# An antibody Fv against glutaredoxin-3

The binder covers a surface of Enterobacterales glutaredoxin-3 made of a helix, the loop that follows it and a neighbouring, largely hydrophobic patch. The heavy chain lies along the helix, the light chain reaches the patch, and both meet the loop. All structures and outcomes here are model predictions, so experiments might show otherwise.

Target sequence: MANIEIYTKATCPFCHRAKALLNSKGAAFSEIAIDGDNVKREAMIARSGRTTVPQIFIDGPTYWRL

Starting design: VH: QVQLVQSGAEVKKPGSSVKVSCKASGYTFTSSAINWVRQAPGQGLEYLGIIAALSGITNYNEKFKGRVTITADKSTSTAYMELSSLRSEDTAVYYCARLYYDDDDYDGPFDVWGQGTMVTVSS VL: DVVMTQSPLSLPVTLGQPASISCRSSQSLVGFGGDNLLYWFQQRPGQSPRRLIYQASNRSSGVPDRFSGSGSGTDFTLKISRVEAEDVGVYYCMQGLYMPVTFGQGTKLEIK

Computed backbone of the complex, before any changes:
Amino acid sequence: MANIEIYTKATCPFCHRAKALLNSKGAAFSEIAIDGDNVKREAMIARSGRTTVPQIFIDGPTYWRL
Amino acid sequence: QVQLVQSGAEVKKPGSSVKVSCKASGYTFTSSAINWVRQAPGQGLEYLGIIAALSGITNYNEKFKGRVTITADKSTSTAYMELSSLRSEDTAVYYCARLYYDDDDYDGPFDVWGQGTMVTVSS
Amino acid sequence: DVVMTQSPLSLPVTLGQPASISCRSSQSLVGFGGDNLLYWFQQRPGQSPRRLIYQASNRSSGVPDRFSGSGSGTDFTLKISRVEAEDVGVYYCMQGLYMPVTFGQGTKLEIK
Repeated sequence: MANIEIYTKATCPFCHRAKALLNSKGAAFSEIAIDGDNVKREAMIARSGRTTVPQIFIDGPTYWRL
Repeated sequence: QVQLVQSGAEVKKPGSSVKVSCKASGYTFTSSAINWVRQAPGQGLEYLGIIAALSGITNYNEKFKGRVTITADKSTSTAYMELSSLRSEDTAVYYCARLYYDDDDYDGPFDVWGQGTMVTVSS
Repeated sequence: DVVMTQSPLSLPVTLGQPASISCRSSQSLVGFGGDNLLYWFQQRPGQSPRRLIYQASNRSSGVPDRFSGSGSGTDFTLKISRVEAEDVGVYYCMQGLYMPVTFGQGTKLEIK
């Protein structure tokens, strides 16, 4: 089973668009809001090598790209 | 003057471990992540992993998972990369490189590199 | 892993003439913001790499304007408008969108 996770901030237009796209495809996902949470932000940075939101990760035997 | 200064060259035997240091200066270390990359003689660049300096959270290239450990010491602004169970094919120059994220002018990873640390693995 | 393929691997150039290096990725490098997460590095003989270009087309600080990057998606180019003696070295492209980050195999630029 593929698990989708998305890192977001409250004031992030691209994050809204990314979530809307996932919803339109009927994809279940977990949202990880990094607002005010340095541990979650640093986890995103280490996991992606990038500092910006959104970051989307798909775990499991099949990877889906938006 | 933003700078990453690495520890000196090492000669190691197969089966041993090496720990390379990377000391940061001229910027806020805890507003950065440190990437590690290696280059075998006459070869290209290969990614090892990353550490976020504030939290110590790491992510490793799966190729090296189980043999590589990356750490950071905030009090000395120093990152470390340790590679265990060394083989001759681990002979390479090891580099650290910065990802900085404490300003509005973010321009991406690998903006500053250490000078490199030659690690030679030989019997 | 994303495969990065450079061409040519060896590039002899006459001083003062232009040079062009191609980099192709096995996957699109367009992030959600529309930016292309493609980077160019120069490694002079005996030195560590130096970043030239970030996000496909932006010069890093201190990089001469004779260096320019272009391209999008999977196809990218580094150009040097007039090669100088100090430009000798190996040039690498790198993708920064997918972990692990991956590099092209390098293009060795030499003066004929």

Numbering is sequential along each chain. Binder residues are marked heavy-chain or light-chain, and unmarked residues are the target's. Each variant is made from and compared with the reference, the best design so far.

## Light-chain CDR1 and heavy-chain CDR3

The light-chain glycine 31 to aspartate variant outperforms the starting design in predicted binding. Neither residue contacts the target steadily, and light-chain Phe32 loses its contact with Leu66, so the contacts do not explain the gain. The edit is carried forward.

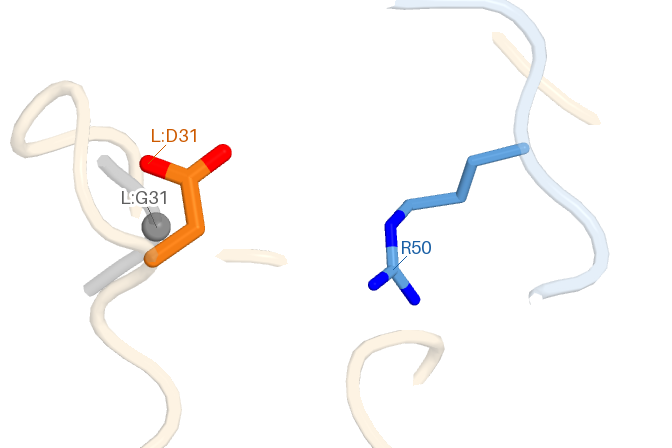
Light-chain glycine 31 to aspartate near Arg50, with the old residue gray, the new one orange and the target blue. The close-ups each come from a single predicted structure, whose polar contacts are dashed; the text goes by what most predictions agree on, which may be fewer bonds.

With heavy-chain leucine 99 to glycine and proline 109 to alanine, predicted affinity falls sharply. In the reference, the leucine rests against Arg50 and Thr51 and the proline grazes Gly49. The variant has no reliable pose, perhaps because glycine leaves a cavity, though the edits are not separated.

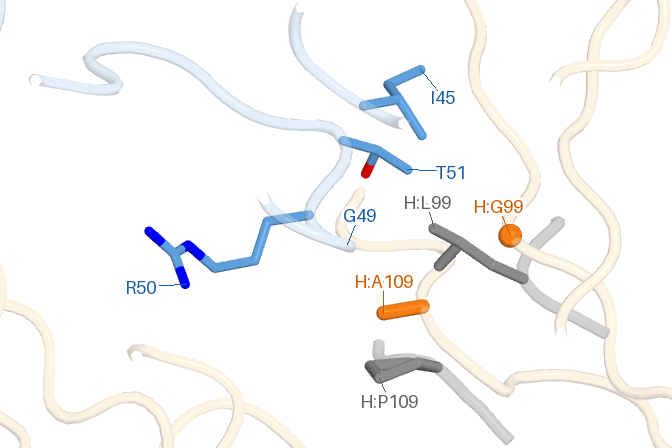
Heavy-chain leucine 99 to glycine and proline 109 to alanine, with Gly49, Arg50 and Thr51.

Heavy-chain leucine 54 to asparagine and leucine 99 to glutamine: computed binding is far down against the reference. Heavy-chain Leu54 normally touches Asn38 and hydrogen-bonds through its backbone to Glu42. Both edits make a packing side chain polar, which may be why no convincing complex emerges.

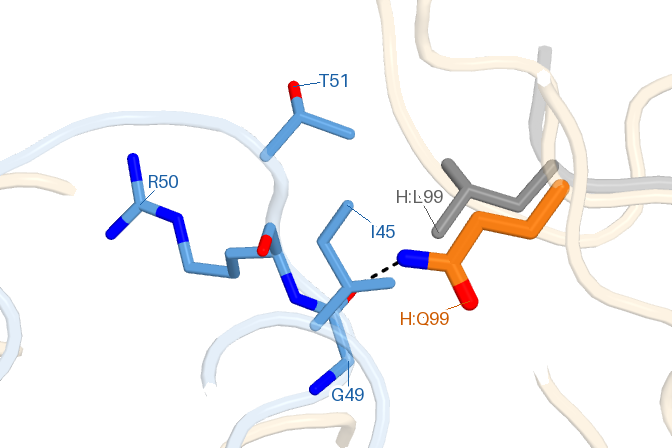
Heavy-chain leucine 99 to glutamine, with Ile45, Arg50 and Thr51.

With heavy-chain tyrosine 101 to leucine and light-chain tyrosine 98 to leucine introduced, modelled affinity drops. Heavy-chain Tyr101 lies against Arg41, Ile45 and Thr51 and hydrogen-bonds to Glu42. Its replacement keeps Ile45 and makes a backbone hydrogen bond to Arg41, but Glu42 loses its bonds to this position and to heavy-chain Leu54. New packing between light-chain Leu98 and Tyr63 apparently does not compensate.

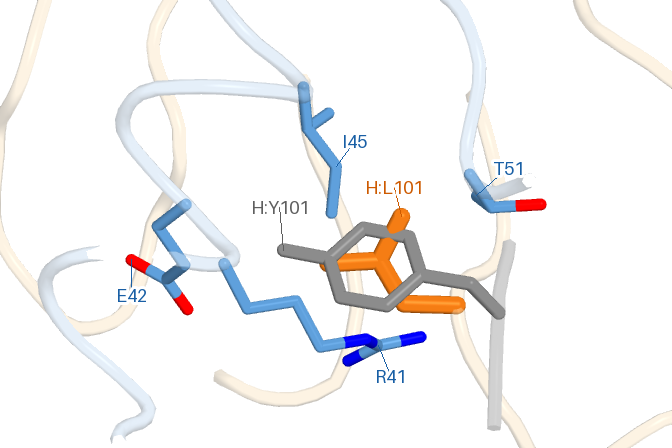
Heavy-chain tyrosine 101 to leucine, with Arg41, Glu42, Ile45 and Thr51.

## The light-chain loops around Phe14, Arg50 and Tyr63

With light-chain glycine 33 to isoleucine and methionine 99 to glutamate, predicted binding weakens greatly. In the reference, the glycine brushes Phe14 and the methionine covers Ser48 and Gly49, whereas the variant cannot be placed with confidence. Branched bulk or a partly buried charge could be responsible.

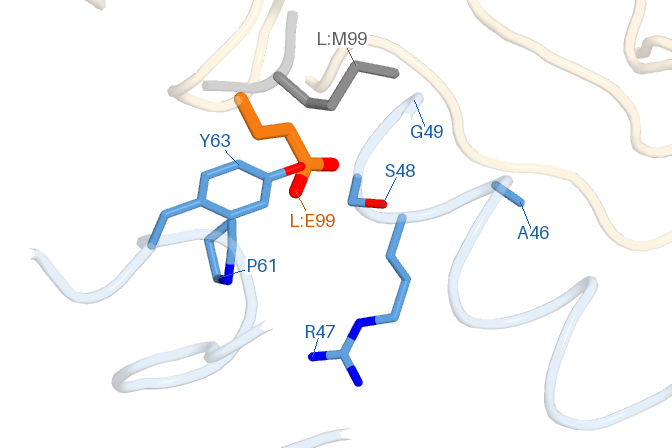
Light-chain methionine 99 to glutamate, with Arg47, Ser48, Gly49 and Tyr63.

For light-chain glycine 33 to asparagine and tyrosine 98 to glutamine, the prediction is enhanced binding. The asparagine packs against Phe14 and hydrogen-bonds to the Val53 backbone. The glutamine trades a glancing contact with Arg50 for packing against Tyr63 and a hydrogen bond to its backbone, and light-chain Asp31 and Phe32 also engage Tyr63. Amides suit exposed backbone, which may explain the joint gain. Both edits are carried forward.

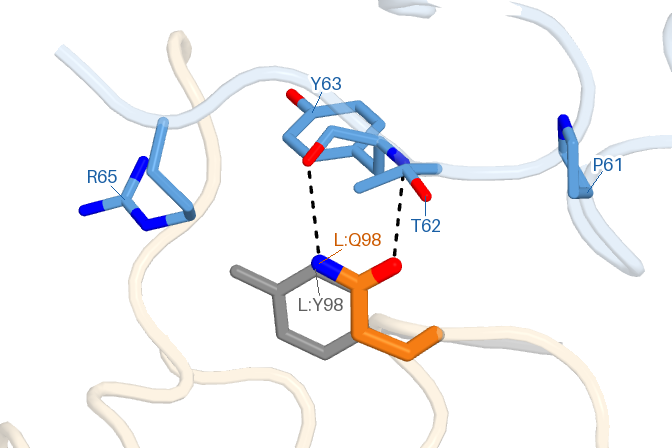
Light-chain tyrosine 98 to glutamine, with Pro61, Thr62, Tyr63 and Arg65.

The light-chain glycine 96 to phenylalanine variant greatly underperforms the reference in computed binding. The glycine's backbone hydrogen-bonds to Arg50, and the variant finds no dependable pose. So close an approach probably leaves no room for a ring.

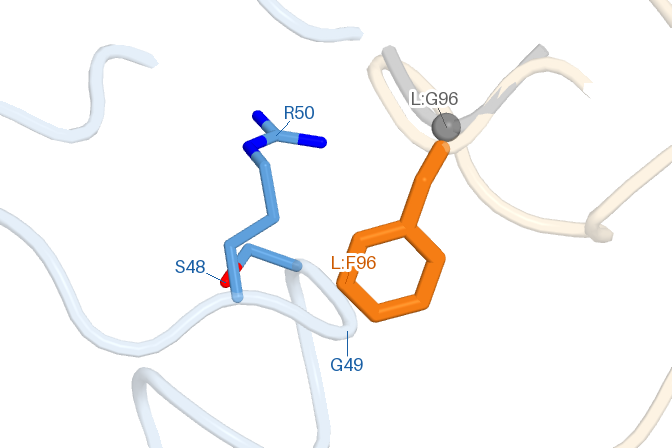
Light-chain glycine 96 to phenylalanine, laid onto the reference pose beside Ser48, Gly49 and Arg50.

With heavy-chain alanine 52 to valine and light-chain leucine 97 to glutamate, expected affinity falls steeply. The alanine sits against Glu42, while the leucine packs against Tyr63 and bonds through its backbone to Arg50. The variant's placement is uncertain, and either crowding at the helix or lost hydrophobic packing could be the cause.

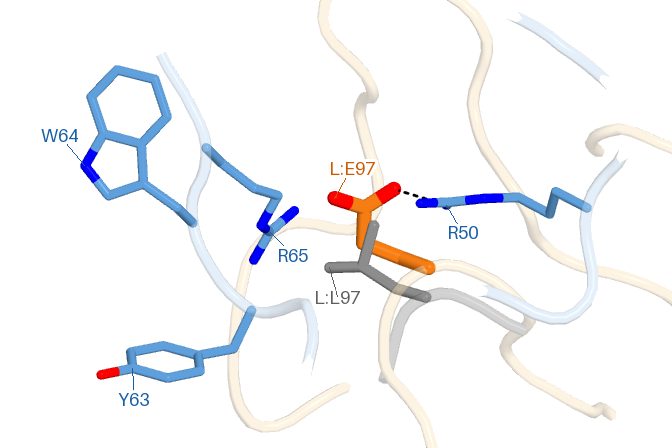
Light-chain leucine 97 to glutamate, with Arg50, Tyr63, Trp64 and Arg65.

Light-chain asparagine 33 to phenylalanine: predicted binding is far down. The ring touches Phe14, Thr52, Val53 and Pro54 but cannot hydrogen-bond to Val53. Light-chain Gln98 also loses its bond to Tyr63, light-chain Phe32 leaves Ile56, and heavy-chain Leu99 leaves Arg50. Broader local packing seems to come at the expense of the surrounding fit.

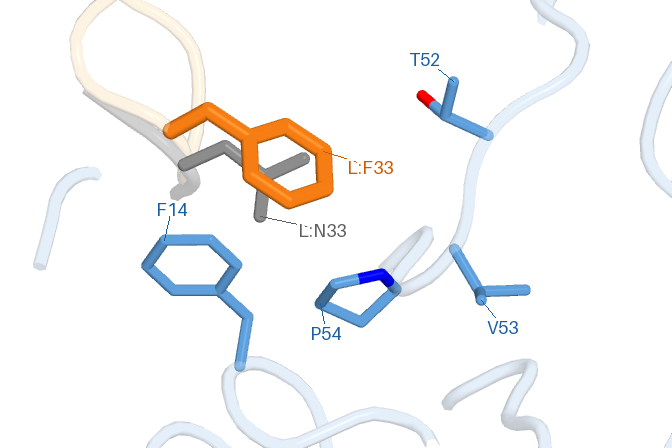
Light-chain asparagine 33 to phenylalanine, with Phe14, Thr52, Val53 and Pro54.

## Around the target's Gly49 to Thr52 loop

With heavy-chain leucine 99 to glutamine and light-chain valine 30 to glutamate introduced, modelled affinity drops sharply. The glutamine keeps Thr51 but loses Arg50, and the glutamate gives up the valine's faint contact with Arg65. Packing against Asn38, Glu42 and Tyr63 also shifts. A polar side chain may fit the loop poorly, although either edit could contribute.

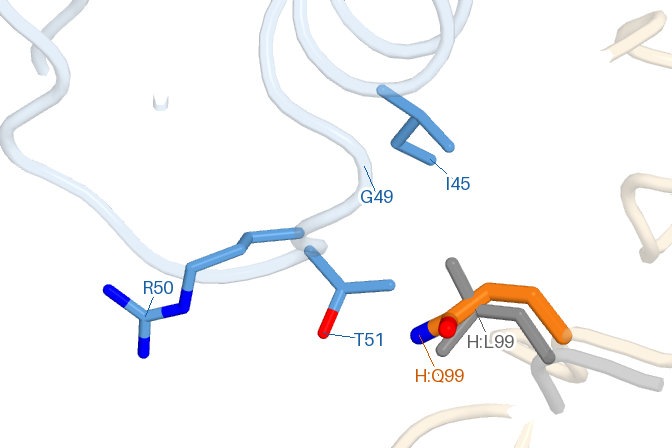
Heavy-chain leucine 99 to glutamine, with Gly49, Arg50 and Thr51.

With heavy-chain serine 31 to asparagine and tyrosine 106 to proline, predicted binding improves. Neither serine nor asparagine holds a steady contact, and the proline keeps Thr52 while giving up Thr51. Heavy-chain Tyr101 gains packing against Glu42 and light-chain Gln27 against Arg65, while heavy-chain Ile57 leaves Ala46. Proline may stiffen its loop favorably, but neither edit is tested alone. Both are carried forward.

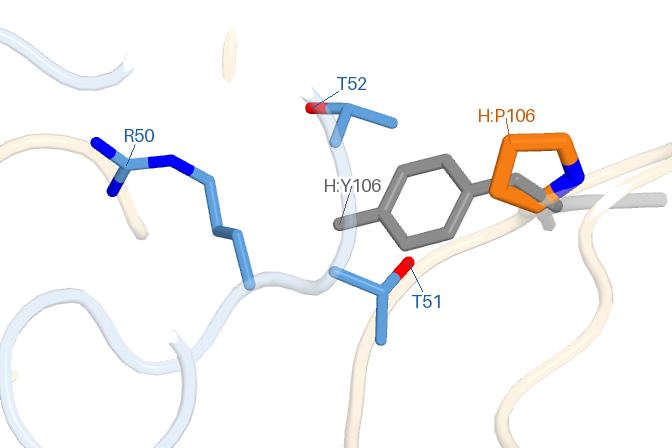
Heavy-chain tyrosine 106 to proline, with Arg50, Thr51 and Thr52.

For heavy-chain isoleucine 50 to lysine and light-chain glycine 96 to aspartate, the prediction is greatly reduced binding. The isoleucine normally covers Ala46 and the glycine bonds to Arg50. No trustworthy pose remains, plausibly because charged side chains enter closely packed sites.

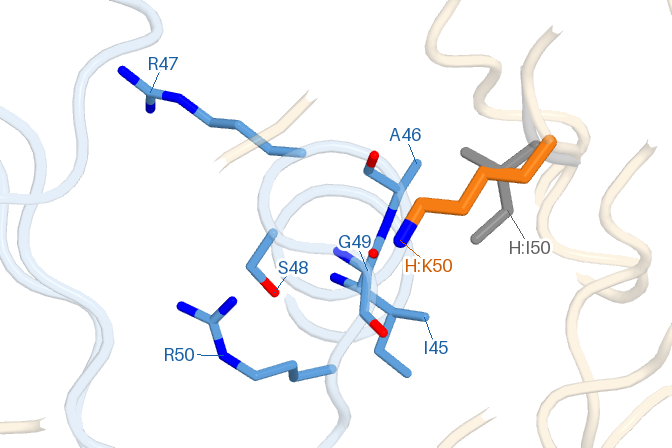
Heavy-chain isoleucine 50 to lysine, laid onto the reference pose beside Ile45, Ala46 and Arg47.

## The Glu42 helix and the adjoining loop

The heavy-chain alanine 52 to asparagine variant falls far short of the reference in predicted binding. Alanine fits against Glu42, whereas asparagine yields no well-defined complex. Together with the earlier valine variant, this suggests room for only a small side chain.

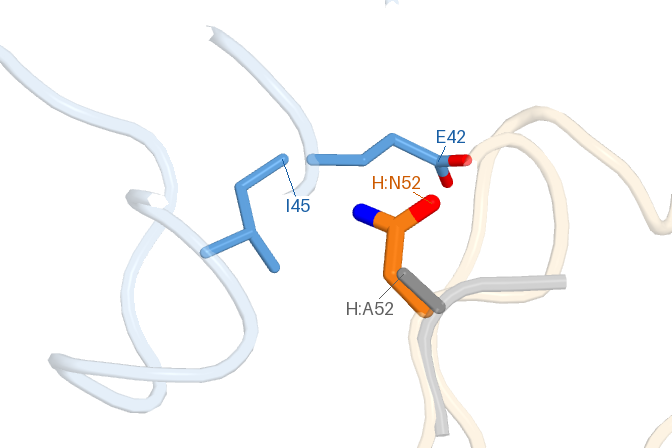
Heavy-chain alanine 52 to asparagine, laid onto the reference pose beside Glu42 and Ile45.

With heavy-chain serine 55 to lysine and isoleucine 57 to aspartate, computed affinity falls greatly. Lysine reaches Val39 and keeps the backbone hydrogen bond to Glu42, but loses the serine's side-chain bond and forms no salt bridge. Aspartate loses Val39 and puts a negative charge against Glu42. The missing hydroxyl and charge repulsion may both matter.

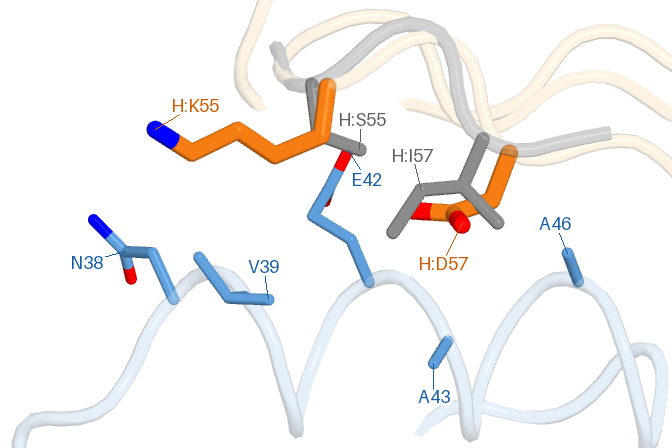
Heavy-chain serine 55 to lysine and isoleucine 57 to aspartate, with Val39, Glu42 and Ala43.

Heavy-chain threonine 30 to serine and leucine 99 to glycine: modelled binding is far down. The threonine only skims Glu42, while the leucine supports Arg50 and Thr51, and the variant has no settled pose. Every variant replacing this leucine fares much worse, which implicates it, although each carries a second edit.

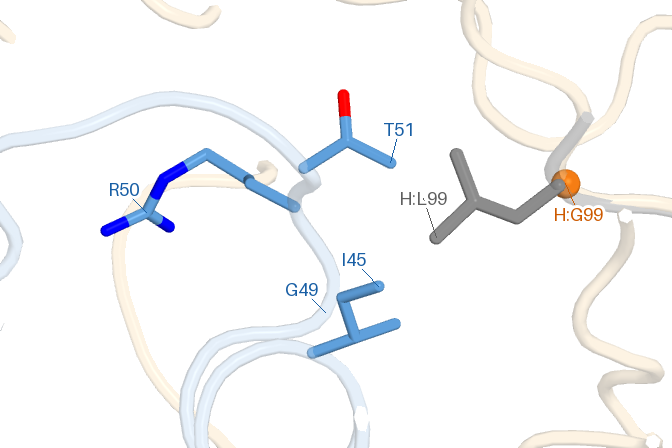
Heavy-chain leucine 99 to glycine, laid onto the reference pose beside Ile45, Arg50 and Thr51.

With heavy-chain serine 32 to asparagine introduced, predicted affinity declines. Both residues only graze Glu42. Heavy-chain Tyr101 loses its packing there, while heavy-chain Ile57 gains Ala46 and heavy-chain Leu99 gains Gly49. These mixed shifts offer no clear explanation.

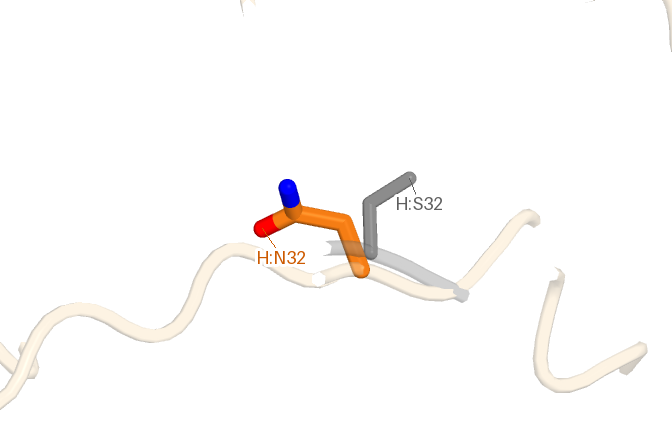
Heavy-chain serine 32 to asparagine, with no target residue close enough to draw.

With light-chain asparagine 33 to tyrosine, expected binding weakens. Tyrosine packs against Phe14, Val53 and Pro54 and retains a hydrogen bond to the Val53 backbone, possibly why it costs less than phenylalanine. Yet both rings break the bond from light-chain Gln98 to Tyr63 and separate heavy-chain Leu99 from Arg50, suggesting that bulk here displaces other contacts.

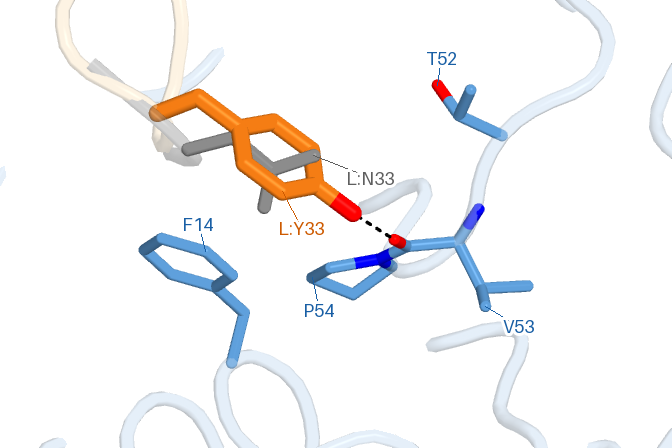
Light-chain asparagine 33 to tyrosine, with Phe14, Thr52, Val53 and Pro54.

## The whole interface

The best design carries light-chain glycine 31 to aspartate, glycine 33 to asparagine and tyrosine 98 to glutamine, plus heavy-chain serine 31 to asparagine and tyrosine 106 to proline. Its predicted binding is far better than the starting design's, and its interface is modelled with confidence.

Final design: VH: QVQLVQSGAEVKKPGSSVKVSCKASGYTFTNSAINWVRQAPGQGLEYLGIIAALSGITNYNEKFKGRVTITADKSTSTAYMELSSLRSEDTAVYYCARLYYDDDDPDGPFDVWGQGTMVTVSS VL: DVVMTQSPLSLPVTLGQPASISCRSSQSLVDFNGDNLLYWFQQRPGQSPRRLIYQASNRSSGVPDRFSGSGSGTDFTLKISRVEAEDVGVYYCMQGLQMPVTFGQGTKLEIK

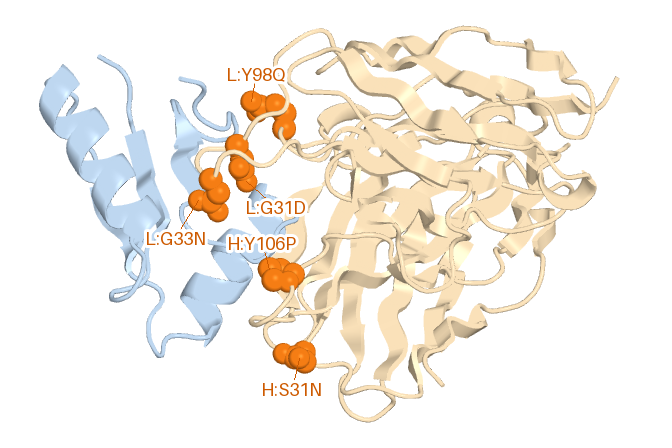
The final complex, with the target pale blue, the binder pale orange and side chains that differ from the start as orange spheres.

Along the helix, the predictions favor surrounding Glu42 with a small heavy-chain Ala52 and the hydroxyls of heavy-chain Ser55 and Tyr101. Hydrophobic heavy-chain Ile50, Leu54 and Ile57 pack alongside, and heavy-chain Asp103 forms a salt bridge with Arg41. At the loop, they favor nonpolar heavy-chain Leu99 and Pro106 and light-chain Met99, with light-chain Gly96 leaving space for Arg50.

On the neighbouring patch, aromatic light-chain Phe32 covers Phe14, Ala18, Leu21, Pro54 and Ile56, while the amides of light-chain Asn33 and Gln98 reach the backbones of Val53 and Tyr63. The predictions most directly disfavor enlarging heavy-chain Ala52, heavy-chain Ser32 or light-chain Gly96, and placing rings at light-chain position 33. Paired edits also argue against replacing heavy-chain Leu99 or putting charges where hydrophobic side chains pack.